# Designing a nanobody against a DUF1413 protein

The target is a DUF1413 domain-containing protein from Pseudomonadota.

Target sequence: MDQVLQSRLQKTLSERPPGLFHFPEVYGRGWSGLYIGDRVKLGNDFLRLVRQGRFEGVEDTGDKKRGGRLYRKVRGRRDRDGAG

Starting nanobody, numbered sequentially: DVQLVESGGGLVQPGGSLRLSCAASGFTFSEYPMGWFRQAPGKEREFIGAINPYGGFTYYADSEQGRFTISRDNSKNTLYLQMNSLRPEDTAVYYCAKFEYWSYSPRRFRENAYWGQGTLVTVSS

Folding the sequences together gives this model.
């Protein structure tokens, strides 16, 4: 997965409210126009990057539901300055 | 052969600071999440926090906010733990850990961790 797409996905994910999602929802426009082989490759690439923690606030749930593998956007980052 | 070697432990007074290091070898350091656990005498091993492969994002246990900072230097294959405002209850063996997957669950991190040998930190007057 190229850096342009990764950056676009990170921006989309950062703006998304907490909750469950499937990758096509975040990929967005153009998903339905991809050949199935390209969809599979992108889906596998996304899983790998999520498991590496490349997308802040995003984790693999380990579940598959209708529509494929299920991911979670966790609540936005808490202030780490805690004391202040 | 994955090897994680912690150092920098020792005796420190309450309120003091200490920086732990973990030298990593046997794997491509920059590709894996890393983190720290600790184990006080007679207690279970406790998750402190984790840092992603790129060092841009950290996740801390709810109990460890504000006093500890995890960082990494991928050019030196080294993980760090900066501990400030130390208390006697921070006395423990501190373990460096390599994780197979990123998670927001201390239990999942524990289940997928490869451990170092640990370094002892004693906080006492």
């Amino acid at each position: 997965m190229d850096q342009v797409l990764q950056s676009r996905l990170q921006k989309t994910l950062s703006e998304r409210p907490p909750g469950l999602f499937h990758f096509p929802e975040v990929y967005g426009r153009g998903w339905s126009g991809l050949y199935i082989g390209d969809r599979v490759k992108l889906g596998n690439d996304f899983l790998r990057l999520v498991r590496q923690g490349r997308f802040e606030g995003v984790e693999d749930t380990g579940d598959k539901k209708r529509g494929g593998r299920l991911y979670r956007k966790v609540r936005g980052r808490r202030d780490r300055d805690g004391a202040g | 052969d994955v090897q994680l070697v912690e150092s920098g432990g020792g005796l420190v007074q309450p309120g003091g600071s200490l920086r732990l290091s973990c030298a990593a070898s046997g794997f491509t350091f920059s590709e894996y999440p890393m983190g720290w656990f600790r184990q006080a005498p007679g207690k279970e091993r406790e998750f402190i926090g984790a840092i992603n492969p790129y060092g841009g994002f950290t996740y801390y246990a709810d109990s460890e906010q504000g006093r500890f900072t995890i960082s990494r230097d991928n050019s030196k294959n080294t993980l760090y733990l900066q501990m400030n405002s130390l208390r006697p209850e921070d006395t423990a063996v501190y373990y460096c850990a390599k994780f197979e997957y990123w998670s927001y669950s201390p239990r999942r991190f524990r289940e997928n961790a490869y451990w170092g040998q640990g370094t002892l930190v004693t906080v006492s007057s």

Every structure and binding effect here is computed rather than measured.

## Trial 1

Problem: The starting nanobody has no reliable modelled pose, so its contacts are unknown. What happens with N52W and F57H in its CDR2 loop and Y101T in CDR3?

Solution: The variant scores below the start. It also lacks a dependable pose, so contacts cannot explain why.

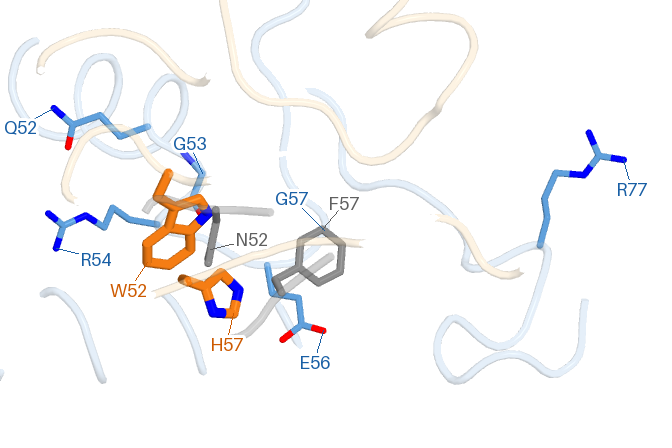
N52W and F57H near target G53 and E56, with old side chains gray, new ones orange and target residues blue. Only one of the repeated predictions is pictured each time, with dashes for its possible hydrogen bonds; the text goes by what most predictions agree on, which may be fewer bonds.

## Trial 2

Problem: Again without known contacts, how does the start respond to T58A, Y101G and W102Y, each a smaller residue?

Solution: It is predicted to bind worse, and its placement remains too uncertain to suggest a cause.

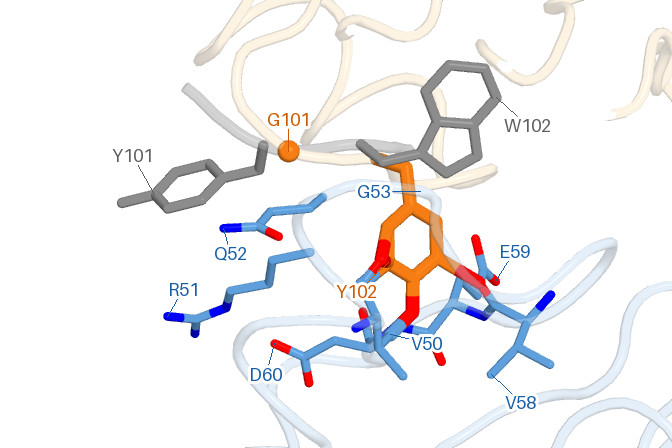
W102Y and Y101G near target R51, Q52 and G53.

## Trial 3

Problem: F57N trades an aromatic ring in the starting CDR2 for an amide, while T58R adds a positive charge. What follows?

Solution: A large predicted gain makes this the best design so far, and both substitutions carry forward. A pose emerges in which binder N57 hydrogen-bonds to the backbone of target G53, while binder R58 grazes target R78 and D79. A small polar residue may suit this target loop, though the two substitutions are not separated.

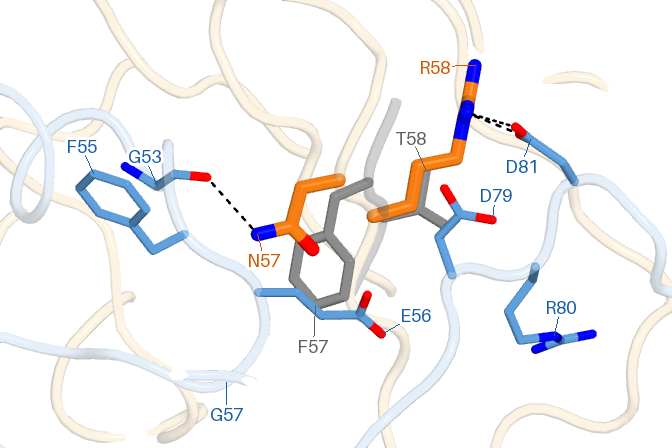
F57N and T58R near target G53, E56 and D79.

## Trial 4

Problem: Binder Y54 hydrogen-bonds to target Q52 and rests against target R54. Binder Y104 lies along target G57, V58, E59 and V74. What do Y54R and Y104H do?

Solution: The variant scores far below the best design so far and has no reliable pose. Repulsion from target R54 or a smaller ring at binder position 104 could be responsible.

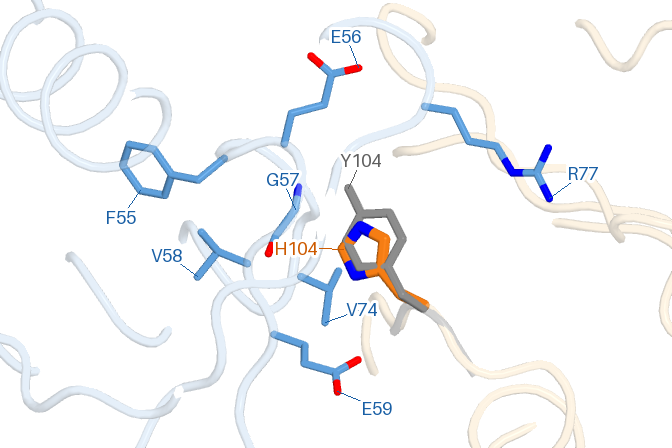
Y104H near target G57, E59 and V74.

## Trial 5

Problem: N57F and R58T restore the starting residues beside target G53, R78 and D79, while R107K changes a residue without a steady partner. How do they fare?

Solution: They bring a predicted loss. The pose becomes uncertain again, suggesting that the earlier CDR2 pair helps establish it.

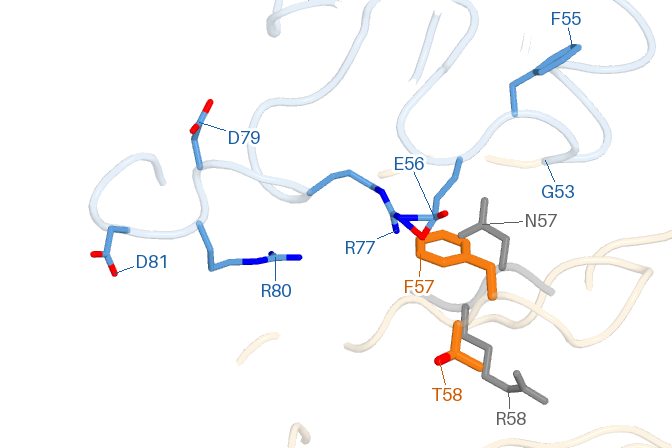
N57F and R58T near target G53 and D79.

## Trial 6

Problem: Binder Y59 leans on target R77, binder Y101 meets target R51, and binder Y104 hydrogen-bonds to the target's G57 backbone. What about Y59W, Y101N and Y104F?

Solution: Predicted binding is far worse, with no trustworthy placement. Phenylalanine lacks the hydroxyl for that backbone bond, but either other substitution could also matter.

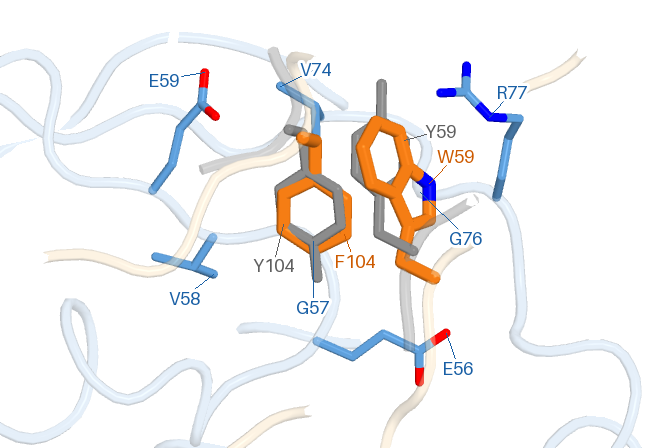
Y104F and Y59W near target G57 and R77.

## Trial 7

Problem: The amide of binder N57 bonds to the target's G53 backbone. What does N57Y do alone?

Solution: It scores far below the best design so far, and the defined pose disappears. Phenylalanine and histidine also accompany uncertain poses, so this position probably accommodates rings poorly.

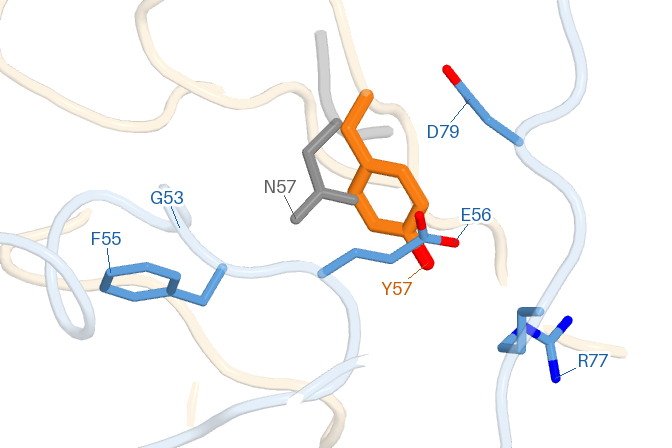
N57Y near target G53 and E56.

## Trial 8

Problem: Y54N, Y59K and Y101L replace tyrosines lying against target R54, R77 and R51, respectively. Which way does the prediction move?

Solution: The predicted loss is large, and the binder cannot be placed reliably. Aromatic rings pair well with arginine's flat, charged group, so losing them is a plausible cause.

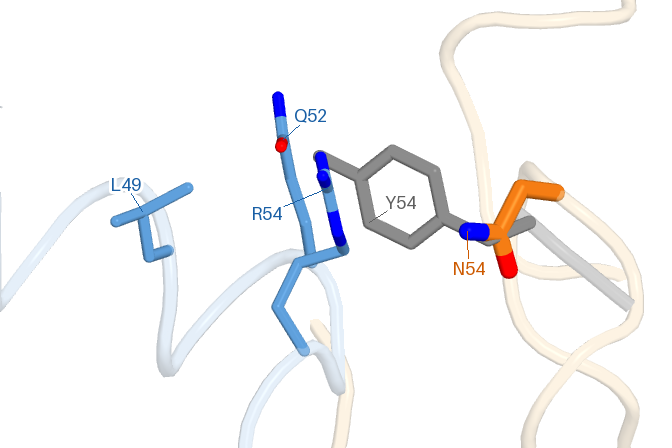
Y54N near target Q52 and R54.

## Trial 9

Problem: Binder G55 and E100 have no steady partners, while binder W102 touches target G53 and shares a backbone hydrogen bond with target R51. What comes of G55N, E100K and W102M?

Solution: The variant scores above the best design so far, and all three carry forward. Binder M102 keeps the old contacts, and K100 finds none. Binder N55 and N52 now hydrogen-bond to target E56, and binder Y101 to target R51. These bonds may outweigh weaker contact with target Q52 and the loss of binder N57's bond to target G53.

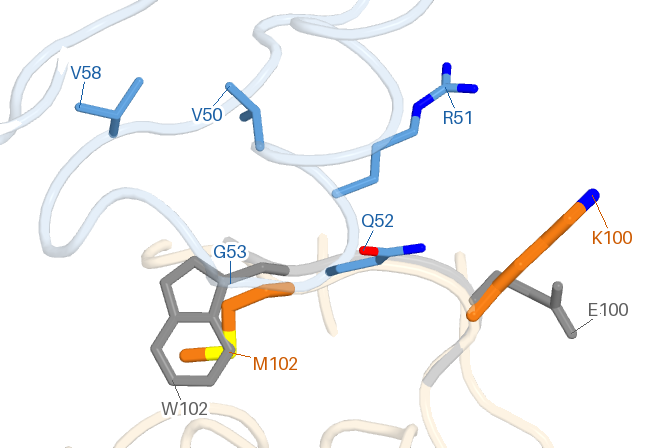
W102M and E100K, with target R51 and G53.

## Trial 10

Problem: Binder N52 nestles against target G53, hydrogen-bonding to its backbone and to target E56. How does N52Y fare?

Solution: It is predicted to bind far worse, without a dependable pose. Tyrosine is probably too large to reproduce the amide's close bonds.

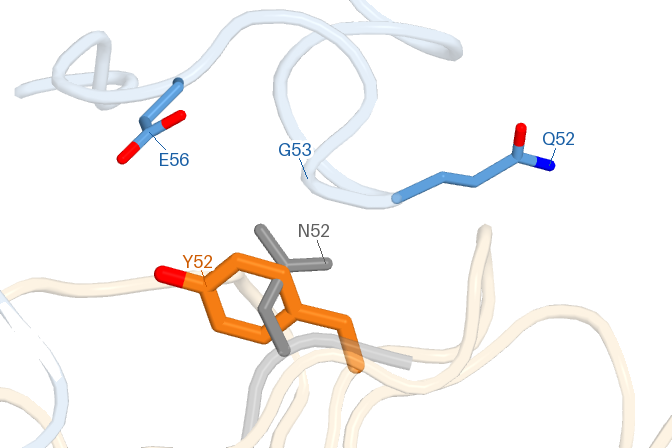
N52Y near target Q52, G53 and E56.

## Trial 11

Problem: Binder P53 brushes target Q52, binder M102 meets target R51 and G53, and binder R108 reaches target D60 and T61. What follows from P53N, M102H and R108N?

Solution: A large predicted loss follows, leaving the pose unresolved. Losing proline's rigidity or arginine's reach might contribute.

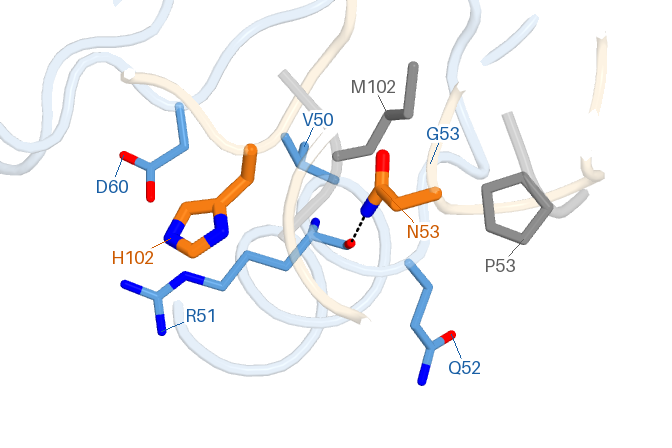
M102H and P53N near target R51, Q52 and G53.

## Trial 12

Problem: Binder F109, in CDR3, makes no lasting target contact. Does F109L matter?

Solution: It is predicted to bind better and joins the best design so far. Leucine has no steady partner either, but binder Y54 now also lies against target G53. The effect seems indirect, perhaps through how the loops settle.

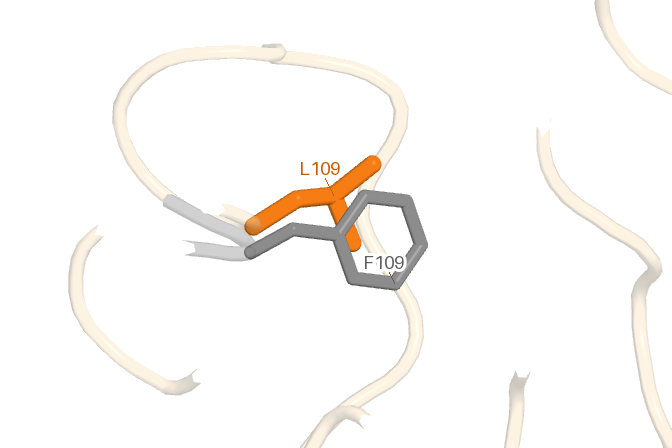
F109L, with no target residue close enough to show.

## Trial 13

Problem: Binder F99 has no stable partner, and binder M102 meets target R51 and G53. What do F99L and M102W do?

Solution: The pair scores below the best design so far. Tryptophan keeps the local contacts, but binder N52 and N55 lose their bonds to target E56, and binder Y54 leaves target G53. A new bond from binder Y104 to target D79 apparently does not compensate.

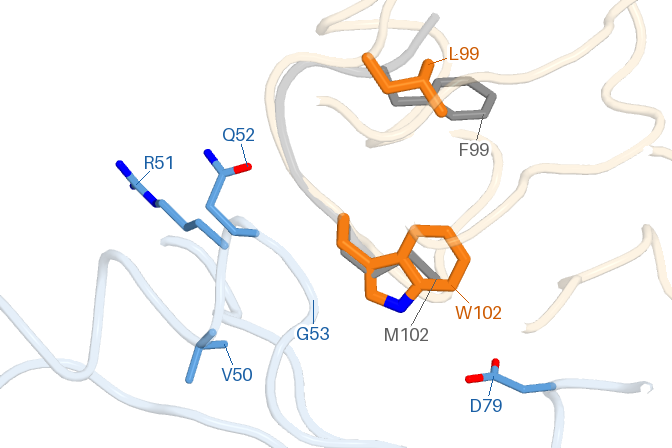
M102W and F99L, with target R51, G53 and D79.

## Trial 14

Problem: Binder N52 bonds to target G53 and E56, and binder R58 now rests on target D81 and G84. What about N52H and R58N?

Solution: Predicted binding is far worse, with no clear pose. This fits a poor tolerance for rings at binder position 52, although shortening the arginine may contribute.

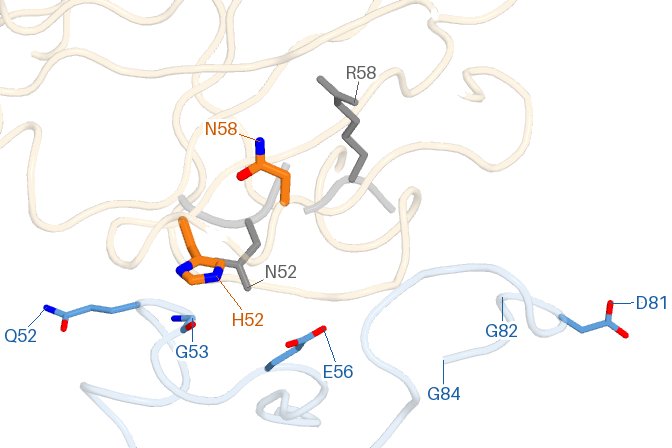
N52H and R58N near target G53, E56, D81 and G84.

## Trial 15

Problem: Binder N55 hydrogen-bonds to target E56, while binder M102 sits against target G53. How do N55R and M102F fare?

Solution: They score far below the best design so far. Phenylalanine retains methionine's contacts, but arginine finds no steady partner, despite its charge being opposite to that of target E56. Binder N52 also loses its hydrogen bonds, so a disrupted CDR2 network is the likely cause.

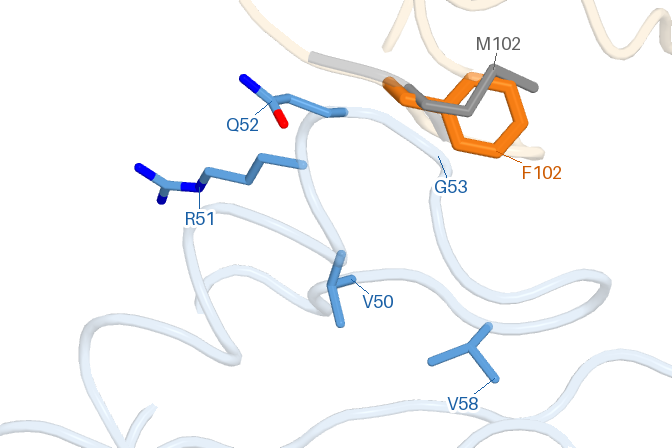
M102F near target R51 and G53.

## Trial 16

Problem: Binder R58 touches target D81 and G84, the backbone of binder S105 bonds to target E59, and binder R108 forms a salt bridge with target D60. What happens with R58T, S105Y and R108N?

Solution: The result is a predicted loss, with a shifted pose. Binder Y105 keeps the backbone bond and adds contact with target R72, but binder T58 and N108 only skim the target. Losing both arginines' acidic partners probably outweighs the addition.

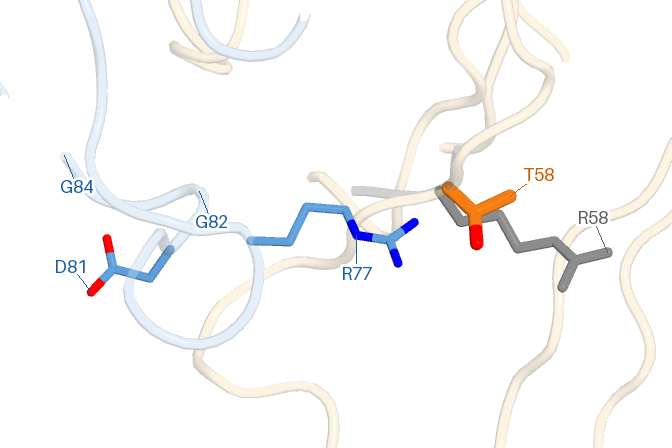
R58T near target R77, D81 and G84.

## Trial 17

Problem: Binder Y59 rests on target R77, while binder Y104 bonds to target E56, G57 and E59 and touches target V74. What do Y59Q and Y104N bring?

Solution: They bring a large predicted loss and an uncertain pose. Amides can hydrogen-bond, but probably cannot replace the rings' broad packing surfaces.

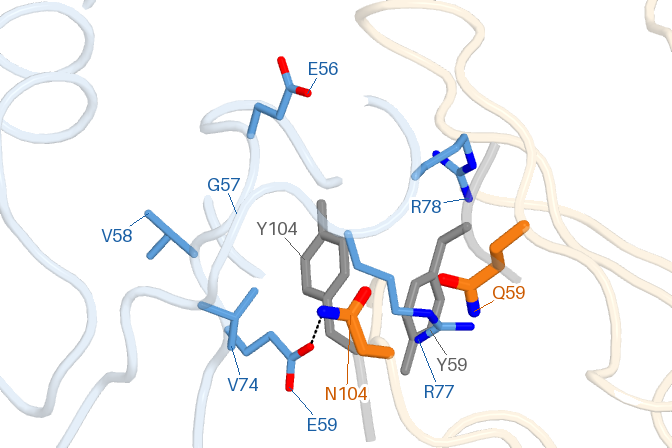
Y104N and Y59Q near target G57, E59, V74 and R77.

## Trial 18

Problem: Binder F99 makes no steady target contact. What does F99L do by itself?

Solution: It scores about level with the best design so far and is not kept. Leucine gains no contact. This points to M102W as the likely cause of the loss in trial 13.

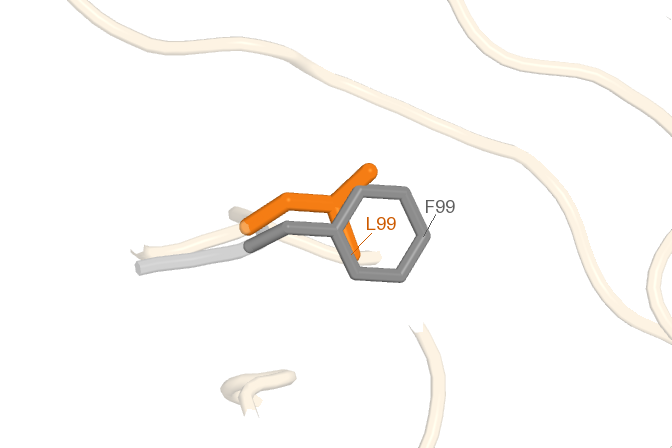
F99L, with no target residue near enough to draw.

## Trial 19

Problem: Binder Y54 and Y101 lie against and hydrogen-bond to target R54 and R51, respectively. What is the effect of Y54E and Y101L?

Solution: The variant is predicted to bind far worse and has no settled pose. Glutamate could pair with arginine, but that possibility apparently does not make up for removing both tyrosines.

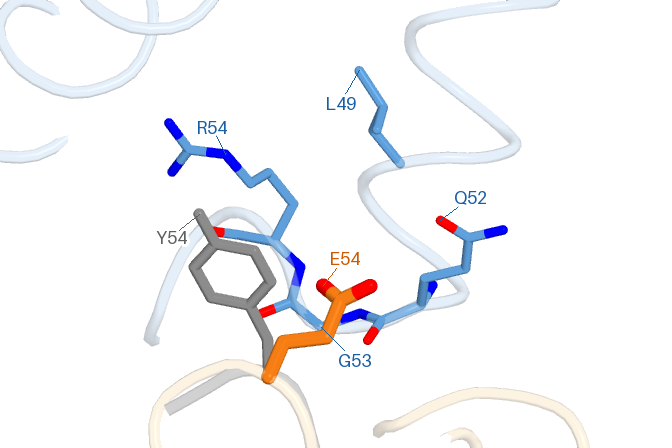
Y54E, laid onto the earlier design's pose, near target G53 and R54.

## What this target wants

The overall best design comes from trial 12 and carries G55N, F57N, T58R, E100K, W102M and F109L. It scores far above the start, with a moderately confident predicted interface.

Final sequence: DVQLVESGGGLVQPGGSLRLSCAASGFTFSEYPMGWFRQAPGKEREFIGAINPYNGNRYYADSEQGRFTISRDNSKNTLYLQMNSLRPEDTAVYYCAKFKYMSYSPRRLRENAYWGQGTLVTVSS

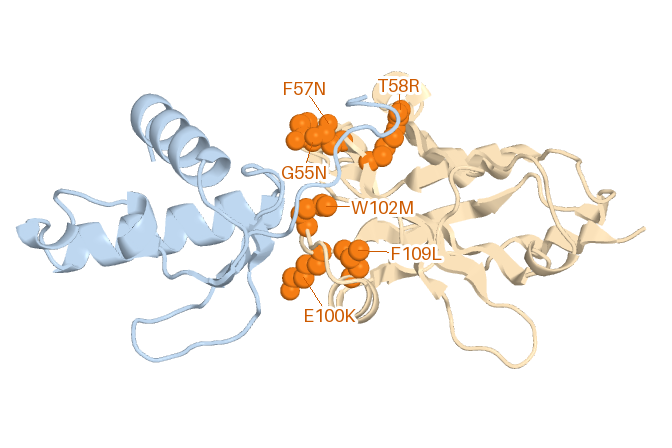
The final complex, with the target pale blue, the binder pale orange and changed side chains as orange spheres.

In CDR2, the predictions favor compact asparagines at binder positions 52, 55 and 57, facing the target loop that holds G53 and E56. Single substitutions argue most directly against tyrosine at 52 and 57.

They also favor tyrosines at binder positions 54, 59 and 101 against target arginines, and at 104 along target G57, E59 and V74. Arginines at binder positions 58 and 108 reach target D81 and D60. These preferences are less certain individually, because they come from combined substitutions.

In CDR3, backbone bonds link the binder to target R51 and E59. Flexible methionine appears preferable to a ring at binder position 102, and leucine to phenylalanine at 109. Overall, the predictions discourage adding bulk around target G53, breaking the bonds to target E56 and stripping away the interface tyrosines.